Mutational analysis of a minibinder designed against a Microbacterium DUF4279 domain-containing protein

The starting design was an 86-residue minibinder that laid its first strand alongside the C-terminal strand of the target, a DUF4279 domain-containing protein from Microbacterium. All structures and outcomes reported here were predicted rather than measured, and real binding may differ.

Target sequence: MEDESGGLPAEADDAETTVDVDVDAEDEDDDFGWVIVTLTVFAPVAIDKLSAFEWTGEAKDGVRSYGLGTIRIDEPDTDRRVHALDSAVSTLLDLLSDVPREVLFDEASFVRLFMTFGRGAQTLLPALIQKIAAVNATVWIDT

Starting design: MGIEALIQLLDEFLKSGGRKTILILAVDPETNEAILIVQTYDEEEEIFYLYIYNSEGELIDVIEIDPEKEDLEAAKRKAAKEYRKQ

Modelled complex:
């Protein structure tokens, strides 16, 4: 009997046989449909509300660094992945809600939203970009 | 507004694959004007280039950065803040 499966199943079901052994470390099927997003704040002054997120290394040139978190999304459906990214970014940006606007918008401050993408089509919603701009963040993408 | 053209340009860079570049999207929160910065590296000259596109997708500047003479990360942050105020 021929098996002609040439692509990913459209309805990926969870009914699968248990696999306990790593079959191939070079299997690239897991590189599809993921996004990783990280929020970092650099500021010229201490931000008390973010003290739990401050990196413990020495300040460089008087700049304090805050790692607000990293969220990984695994979603093979492109439309769901785009909306999951919007939700993840909103979650990270909510951590900035109590930071004074003058601190976020200071010329010496820098709010960085770093993103990397796996295989699969990806786009950024205009509404998401406006949320990012509202806290003076910039989007950095490593392709 | 022009941001849609810039997003399409961004999408084209993301689809191109195979090139190790850094993309920076910066939007001015007061004007909604946006820029896209594309960082490339010339391995032969060992120099970075920042290609700066406006919200209409037009190339408006190219900045050459010699990492032995300047701080690359600082130059990128400065460009993101200064050029988006167009």
């Amino acid at each position: 009997m021929e098996d002609e499966s040439g692509g990913l199943p459209a309805e990926a079901d969870d009914a699968e046989t248990t696999v306990d052994v790593d079959v191939d470390a070079e299997d690239e099927d897991d590189d599809f449909g993921w996004v990783i997003v990280t929020l970092t704040v650099f500021a010229p002054v201490a931000i008390d509300k973010l003290s739990a997120f401050e990196w413990t290394g020495e300040a460089k040139d008087g700049v304090r660094s805050y790692g607000l978190g990293t969220i990984r999304i695994d979603e093979p459906d492109t439309d769901r992945r785009v909306h999951a990214l919007d939700s993840a970014v909103s979650t990270l940006l909510d951590l900035l809600s109590d930071v004074p606007r003058e601190v976020l918008f200071d010329e010496a401050s820098f709010v960085r939203l770093f993103m990397t993408f796996g295989r699969g089509a990806q786009t950024l919603l205009p509404a998401l970009i406006q949320k990012i701009a509202a806290v003076n963040a910039t989007v950095w993408i490593d392709t | 507004m022009g941001i849609e053209a810039l997003i399409q340009l961004l999408d084209e860079f993301l689809k191109s694959g195979g090139r190790k570049t850094i993309l920076i999207l910066a939007v001015d929160p007061e004007t909604n004007e946006a820029i896209l910065i594309v960082q490339t590296y010339d391995e032969e000259e060992e120099i970075f280039y920042l290609y700066i596109y406006n919200s209409e997708g037009e190339l408006i500047d190219v900045i050459e950065i010699d990492p032995e003479k300047e701080d690359l990360e600082a130059a990128k942050r400065k460009a993101a803040k200064e050029y988006r105020k167009q």

The backbones of binder Thr21, Leu23 and Leu25 formed hydrogen bonds with those of target Thr143, Ile141 and Val139, respectively. The binder's first helix rested against target Ile129 and Ile141, while its second helix covered target Phe110 and Trp140 and made polar contacts with Glu107 and Asn136. All mutations were in the binder; residues numbered above 100 belong to the target.

Candidate 1 combined R19H, at a loop position without stable target contact, with A26K, where the alanine in the first strand grazed target Thr138. It was predicted to bind better than the start and became the incumbent, the design on which further mutations were made. Lys26 lay against Thr138 and hydrogen-bonded to the side chain and backbone of Asn136, whereas His19 only brushed Thr143. The lysine's longer reach was the likelier cause, although the mutations were not separated.

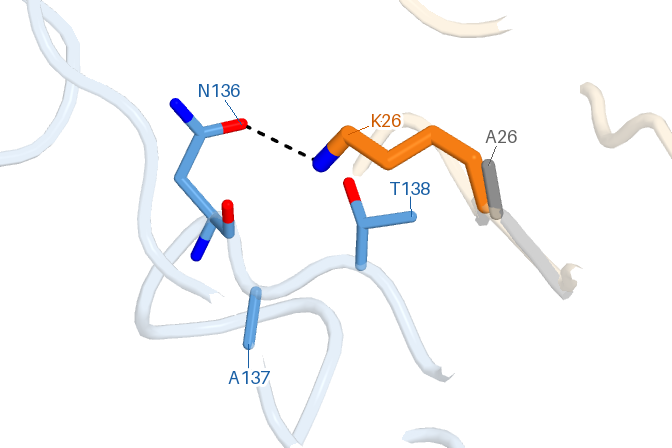
A26K is shown with target Asn136, Ala137 and Thr138, with the old side chain gray, the new one orange and target residues blue. In every panel, a dashed line is a polar contact in that particular model; the text goes by what most predictions agree on, which may be fewer bonds.

Candidate 2 carried L14N and R84S. Leu14, in the first helix, had rested on target Leu124 and Ile141, and Arg84, in the second, had hydrogen-bonded to Asn136. The candidate came out far behind in the prediction and was dropped. Asn14 made only glancing contacts and Ser84 had no stable partner. Placing a polar amide against a hydrophobic patch was probably costly, though the lost arginine bond may have contributed.

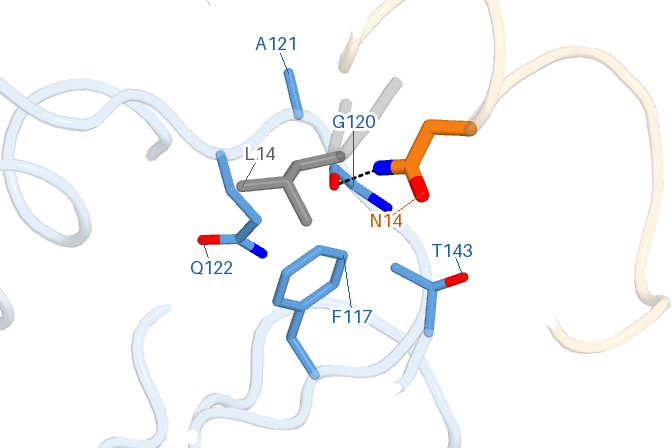
L14N is shown with target Phe117, Gly120, Ala121, Gln122 and Thr143, with the old binder superposed on the new pose.

In candidate 3, D11Q replaced a first-helix aspartate that hydrogen-bonded to target Thr123. Predicted binding was essentially unchanged, and the incumbent stayed. Gln11 kept the bond and also leaned on Thr123, suggesting that removing the charge and lengthening the side chain offered little net benefit.

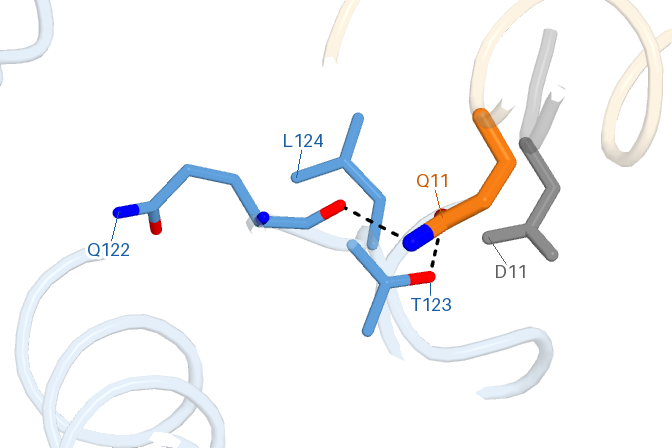
D11Q is shown with target Gln122, Thr123 and Leu124.

Candidate 4 changed two loop residues through K20G and E45K. Lys20 had skimmed target Thr143, and Glu45 had no lasting contact. The pair was computed to be neutral and was not kept. Gly20 and Lys45 remained just as peripheral, which probably explained the tolerance.

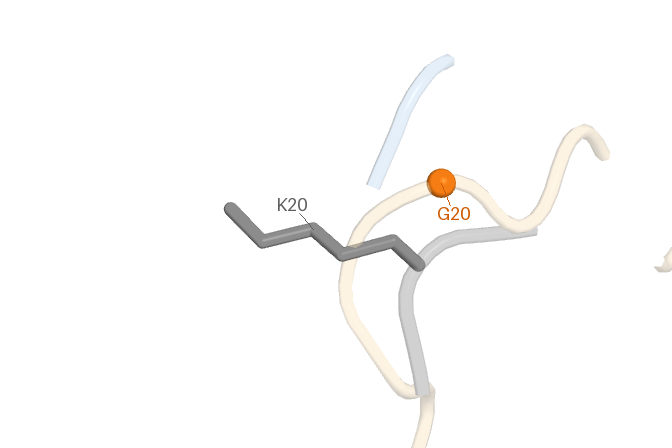
K20G is shown with the old binder superposed on the new pose and no target residue near enough to draw.

Candidate 5 introduced D11N at the aspartate bonded to target Thr123. The predicted effect was positive, and this became the incumbent. Asn11 sat against Thr123 and hydrogen-bonded to the backbone of Leu124, while binder Ile7, Leu25 and Lys26 gained contacts with target Pro126, Val139 and Ala137, respectively. Unlike a carboxylate, an amide can donate a hydrogen bond. Since glutamine had not helped, the shorter asparagine apparently held that group at a suitable distance from the target backbone.

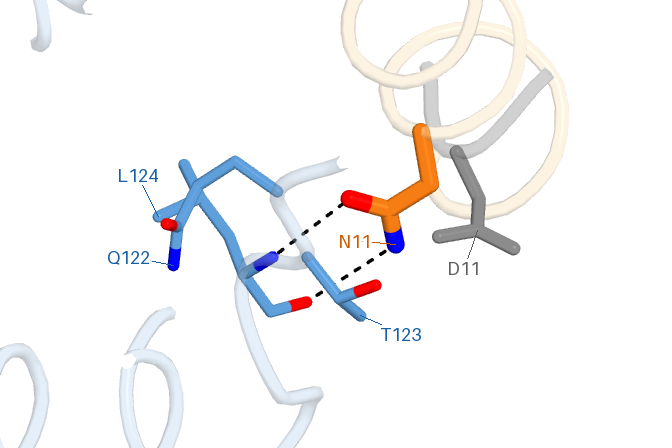
D11N is shown with target Gln122, Thr123 and Leu124.

Candidate 6 made R84V at an arginine that no longer contacted the target consistently. It came out level with the incumbent in the prediction and was set aside. Val84 just reached target Thr138, and binder Lys76 lost contact with Trp140. Arg84 therefore seemed dispensable in this background.

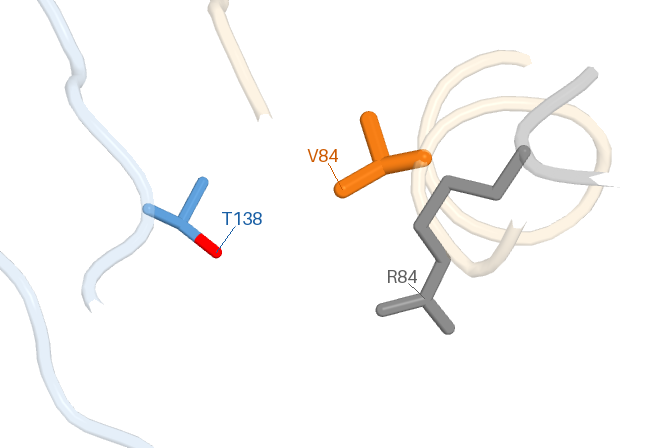
R84V is shown with target Thr138, with the old binder superposed on the new pose.

Candidate 7 paired L14N with V27I. Leu14 was by now nestled among target Phe117, Gln122, Leu124 and Ile141, and Val27, in the first strand, touched Ala133. The candidate was predicted to bind far worse and was discarded. Ile27 reached Ile129 as well as Ala133, but Asn14 retained only Phe117, and binder Ile7 and Asn11 also lost contacts. As in candidate 2, loss of the leucine was the likely cause, here apparently loosening the first helix from the target.

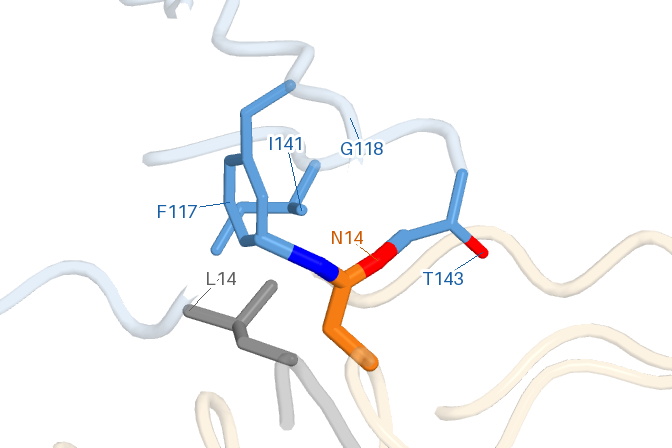
L14N is shown with target Phe117, Gly118, Ile141 and Thr143, with the old binder superposed on the new pose.

Candidate 8 introduced L10Y and K26Y. Leu10, in the first helix, had lightly touched target Leu124, Ile129 and Ile141, while Lys26 had run along Asn136 to Thr138. The pair was computed to be strongly unfavorable and was rejected. Tyr10 merely grazed Thr143, Tyr26 kept Thr138 without the hydrogen bond to Asn136, and binder Ile7 and Asn11 again lost contacts. A bulky ring at position 10 may have displaced the helix, but either tyrosine could have been responsible.

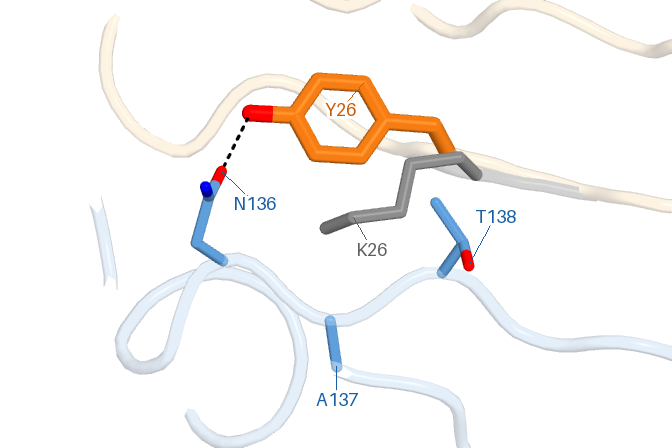
K26Y is shown with target Asn136, Ala137 and Thr138, with the old binder superposed on the new pose.

Candidate 9 combined L14K, at the leucine facing target Phe117, Leu124 and Ile141, with I24V, at a first-strand residue lying on Trp140. The predicted effect was large and negative, so the incumbent stood. The binder could not be placed reliably, leaving no new contacts to interpret. Forcing a charge into the hydrophobic site of Leu14 was a plausible explanation.

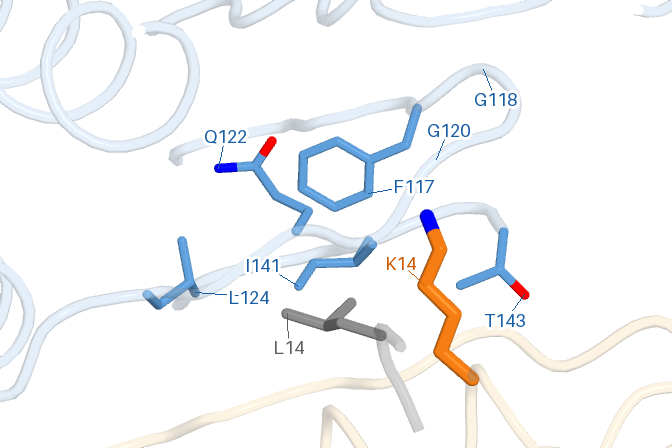
L14K is shown with target Phe117, Gly118, Gly120, Gln122, Leu124, Ile141 and Thr143, with the variant superposed on the earlier design's pose.

In candidate 10, I7S replaced a first-helix isoleucine that covered target Pro126 and Ile129. It came out behind in the prediction and was not retained. Ser7 hydrogen-bonded to the backbone of Leu124, but binder Asn11 and Leu14 lost their hold on that residue. The new bond, even with added contacts from binder Ile3, Leu10 and Val27, apparently could not replace the nonpolar fit of isoleucine.

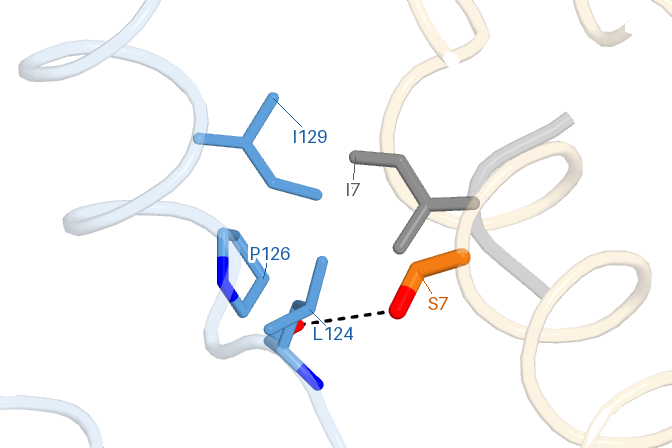
I7S is shown with target Leu124, Pro126 and Ile129.

Candidate 11 carried I24V in the first strand and K76L in the second helix, both at residues touching target Trp140. It was predicted to bind better and took over as the incumbent. Val24 and Leu76 both stayed against the tryptophan, and a salt bridge from binder Lys85 to target Glu107, present at the start, returned. A smaller strand residue and an uncharged neighbor may have seated the indole ring more comfortably, though neither could be credited alone.

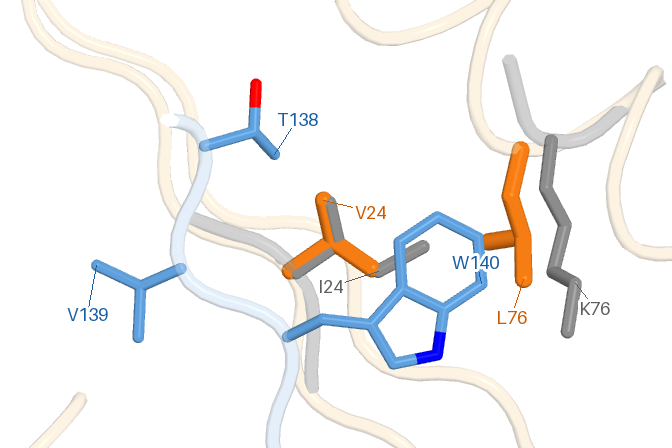
I24V and K76L are shown with target Thr138, Val139 and Trp140.

Candidate 12 made V24Y, at the valine on target Trp140, and P29S, at a loop proline resting on Phe105 and Ala133. The combination was computed to be unfavorable and was dropped. Tyr24 touched Thr138 and Trp140, but binder Arg77 left the tryptophan, Ser29 lost Phe105, and the Lys85 salt bridge disappeared. Crowding around Trp140 and removal of the proline ring were both possible causes.

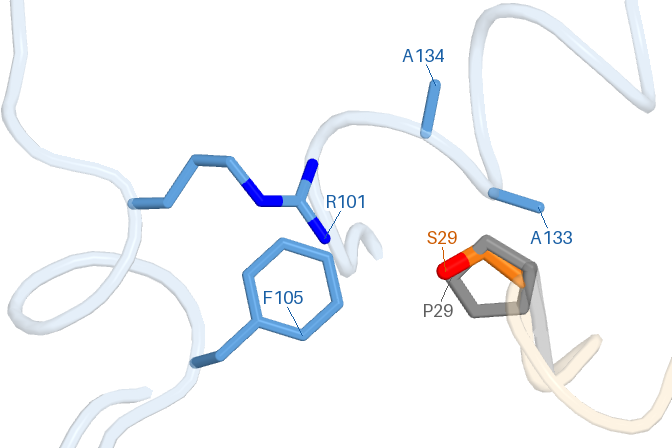
P29S is shown with target Arg101, Phe105, Ala133 and Ala134.

Candidate 13 changed only that proline, on target Phe105 and Ala133, through P29L. The predicted effect was negative, and Pro29 was kept. Leu29 met Ala133 and Ala134 but not Phe105, and both the Lys85 salt bridge and a hydrogen bond from binder Asn32 to target Gln130 were lost. Since serine and leucine each gave up Phe105, proline's shape and rigidity probably mattered more than hydrophobicity alone.

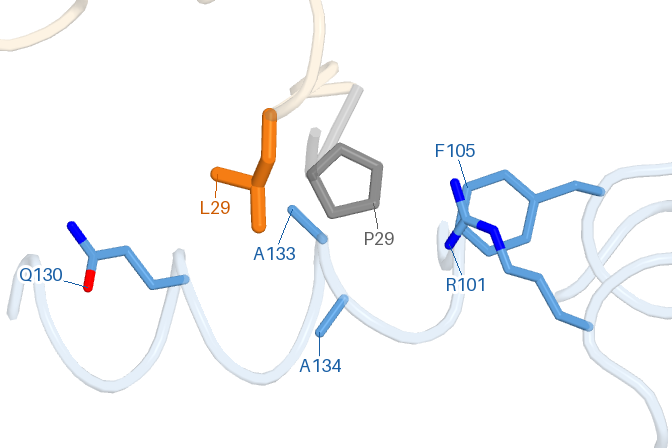
P29L is shown with target Arg101, Phe105, Gln130, Ala133 and Ala134.

Candidate 14 paired K26N, at the lysine bonded to target Asn136, with L76V, at the leucine on Trp140. It was predicted to bind about as well as the incumbent, which remained in place. Asn26 hydrogen-bonded to Thr138 instead, and Val76 still reached Trp140. One polar contact may have substituted for another while the nonpolar cover was preserved.

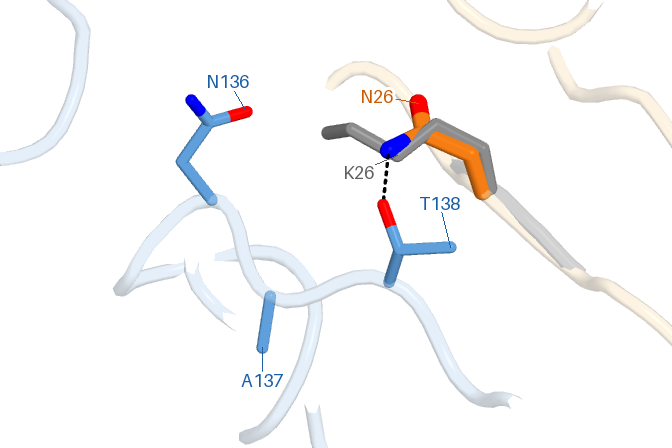
K26N is shown with target Asn136, Ala137 and Thr138.

Candidate 15 introduced N11Y and R77F. Asn11 had engaged target Thr123 and the Leu124 backbone, and Arg77, in the second helix, had stretched across Phe110 and Trp140. The candidate fell behind in the prediction and was discarded. Tyr11 lay on Gln122 and Thr123 without the backbone bond, Phe77 kept only Phe110, and binder Leu14 lost Gln122 and Leu124. The rigid rings seemingly could not reproduce the original contacts, although their separate costs were unknown.

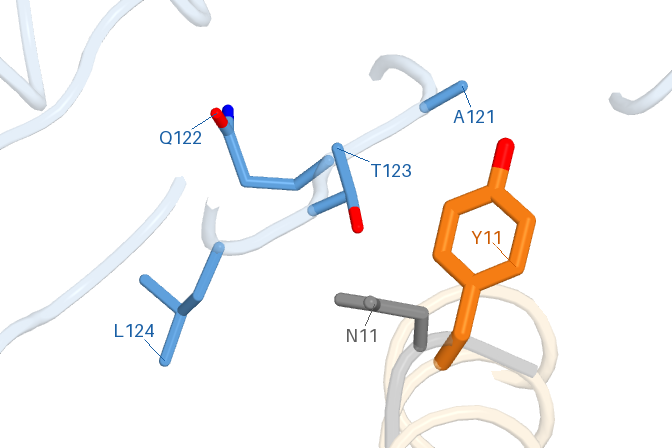
N11Y is shown with target Ala121, Gln122, Thr123 and Leu124.

In candidate 16, K15S shortened a first-helix lysine that brushed target Ala121 and Gln122. No clear change in binding was predicted, and the mutation was not adopted. Ser15 hydrogen-bonded to the backbone of Gln122, but at the rim of the interface such a bond may simply have replaced one with water.

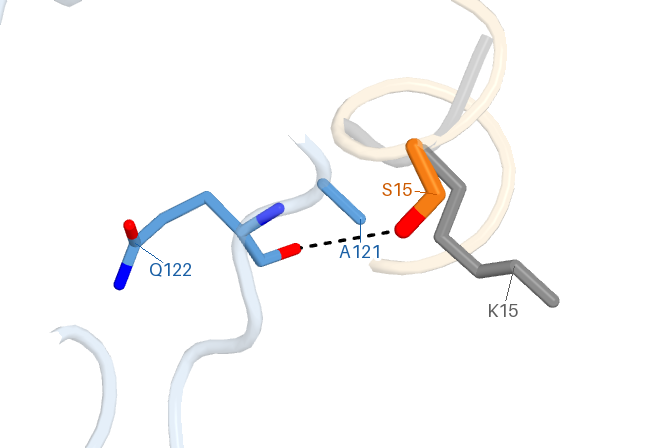
K15S is shown with target Ala121 and Gln122.

Candidate 17 combined I22L and N32G. Ile22, in the first strand, had contacted target Trp140 and Asp142, and Asn32, in the second strand, had hydrogen-bonded to Gln130. It was predicted to bind worse and was rejected. Leu22 kept those partners and added Ile141, whereas Gly32 made no stable contact, binder Pro29 left Ala133, and the Lys85 salt bridge was lost. A flexible glycine lacking the hydrogen bond may have loosened the adjoining loop, though I22L could not be excluded.

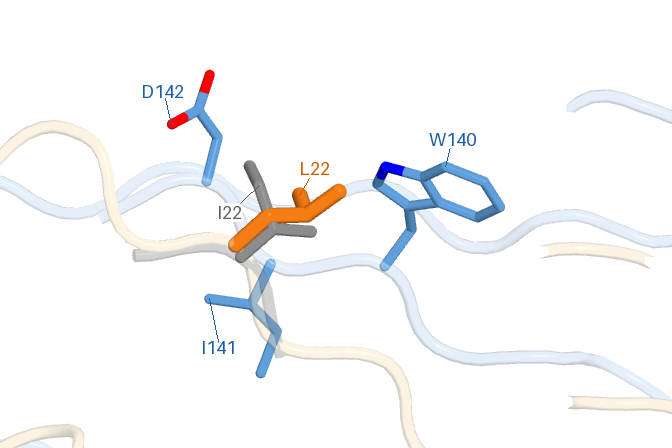
I22L is shown with target Trp140, Ile141 and Asp142.

The best design overall was candidate 11, which carried D11N, R19H, I24V, A26K and K76L. It was predicted to bind far better than the start, with a confidently modelled interface.

Final design: MGIEALIQLLNEFLKSGGHKTILVLKVDPETNEAILIVQTYDEEEEIFYLYIYNSEGELIDVIEIDPEKEDLEAALRKAAKEYRKQ

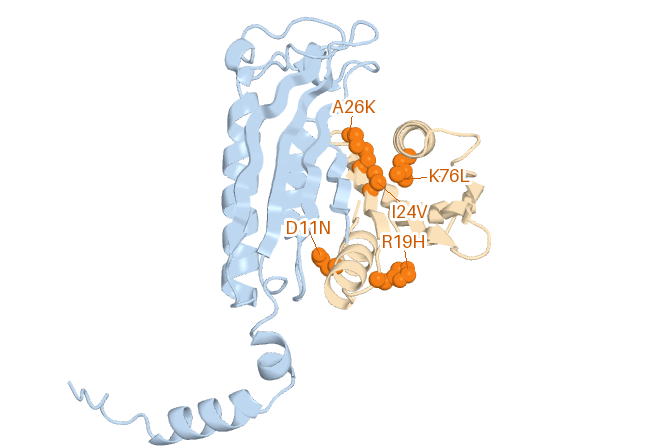
The final complex is shown with the target pale blue, the binder pale orange and side chains differing from the start as orange spheres.

Taken together, the predictions favored a binder that paired its backbone at positions 21, 23 and 25 with the target's C-terminal strand and covered the nonpolar surfaces around it. In the first helix, they favored Ile7 on target Pro126 and Ile129, Leu14 among Phe117, Leu124 and Ile141, and a short amide at position 11 for the Leu124 backbone. Around target Trp140, they favored aliphatic side chains at binder positions 22, 24 and 76, together with the long chain of Arg77. A polar, hydrogen-bonding residue at position 26, Pro29 against target Phe105, Asn32 bonded to Gln130 and Lys85 paired with Glu107 completed the preferred interface, although several of these preferences rested on paired mutations or contacts alone.

The predictions argued most strongly against polar or charged residues at binder position 14 and against tyrosines together at 10 and 26. They also disfavored serine at 7, replacement of Pro29, and the combinations that placed aromatic rings at 11, 24 or 77 or glycine at 32, while the changes tried at peripheral positions 15, 20, 45 and 84 offered no predicted gain.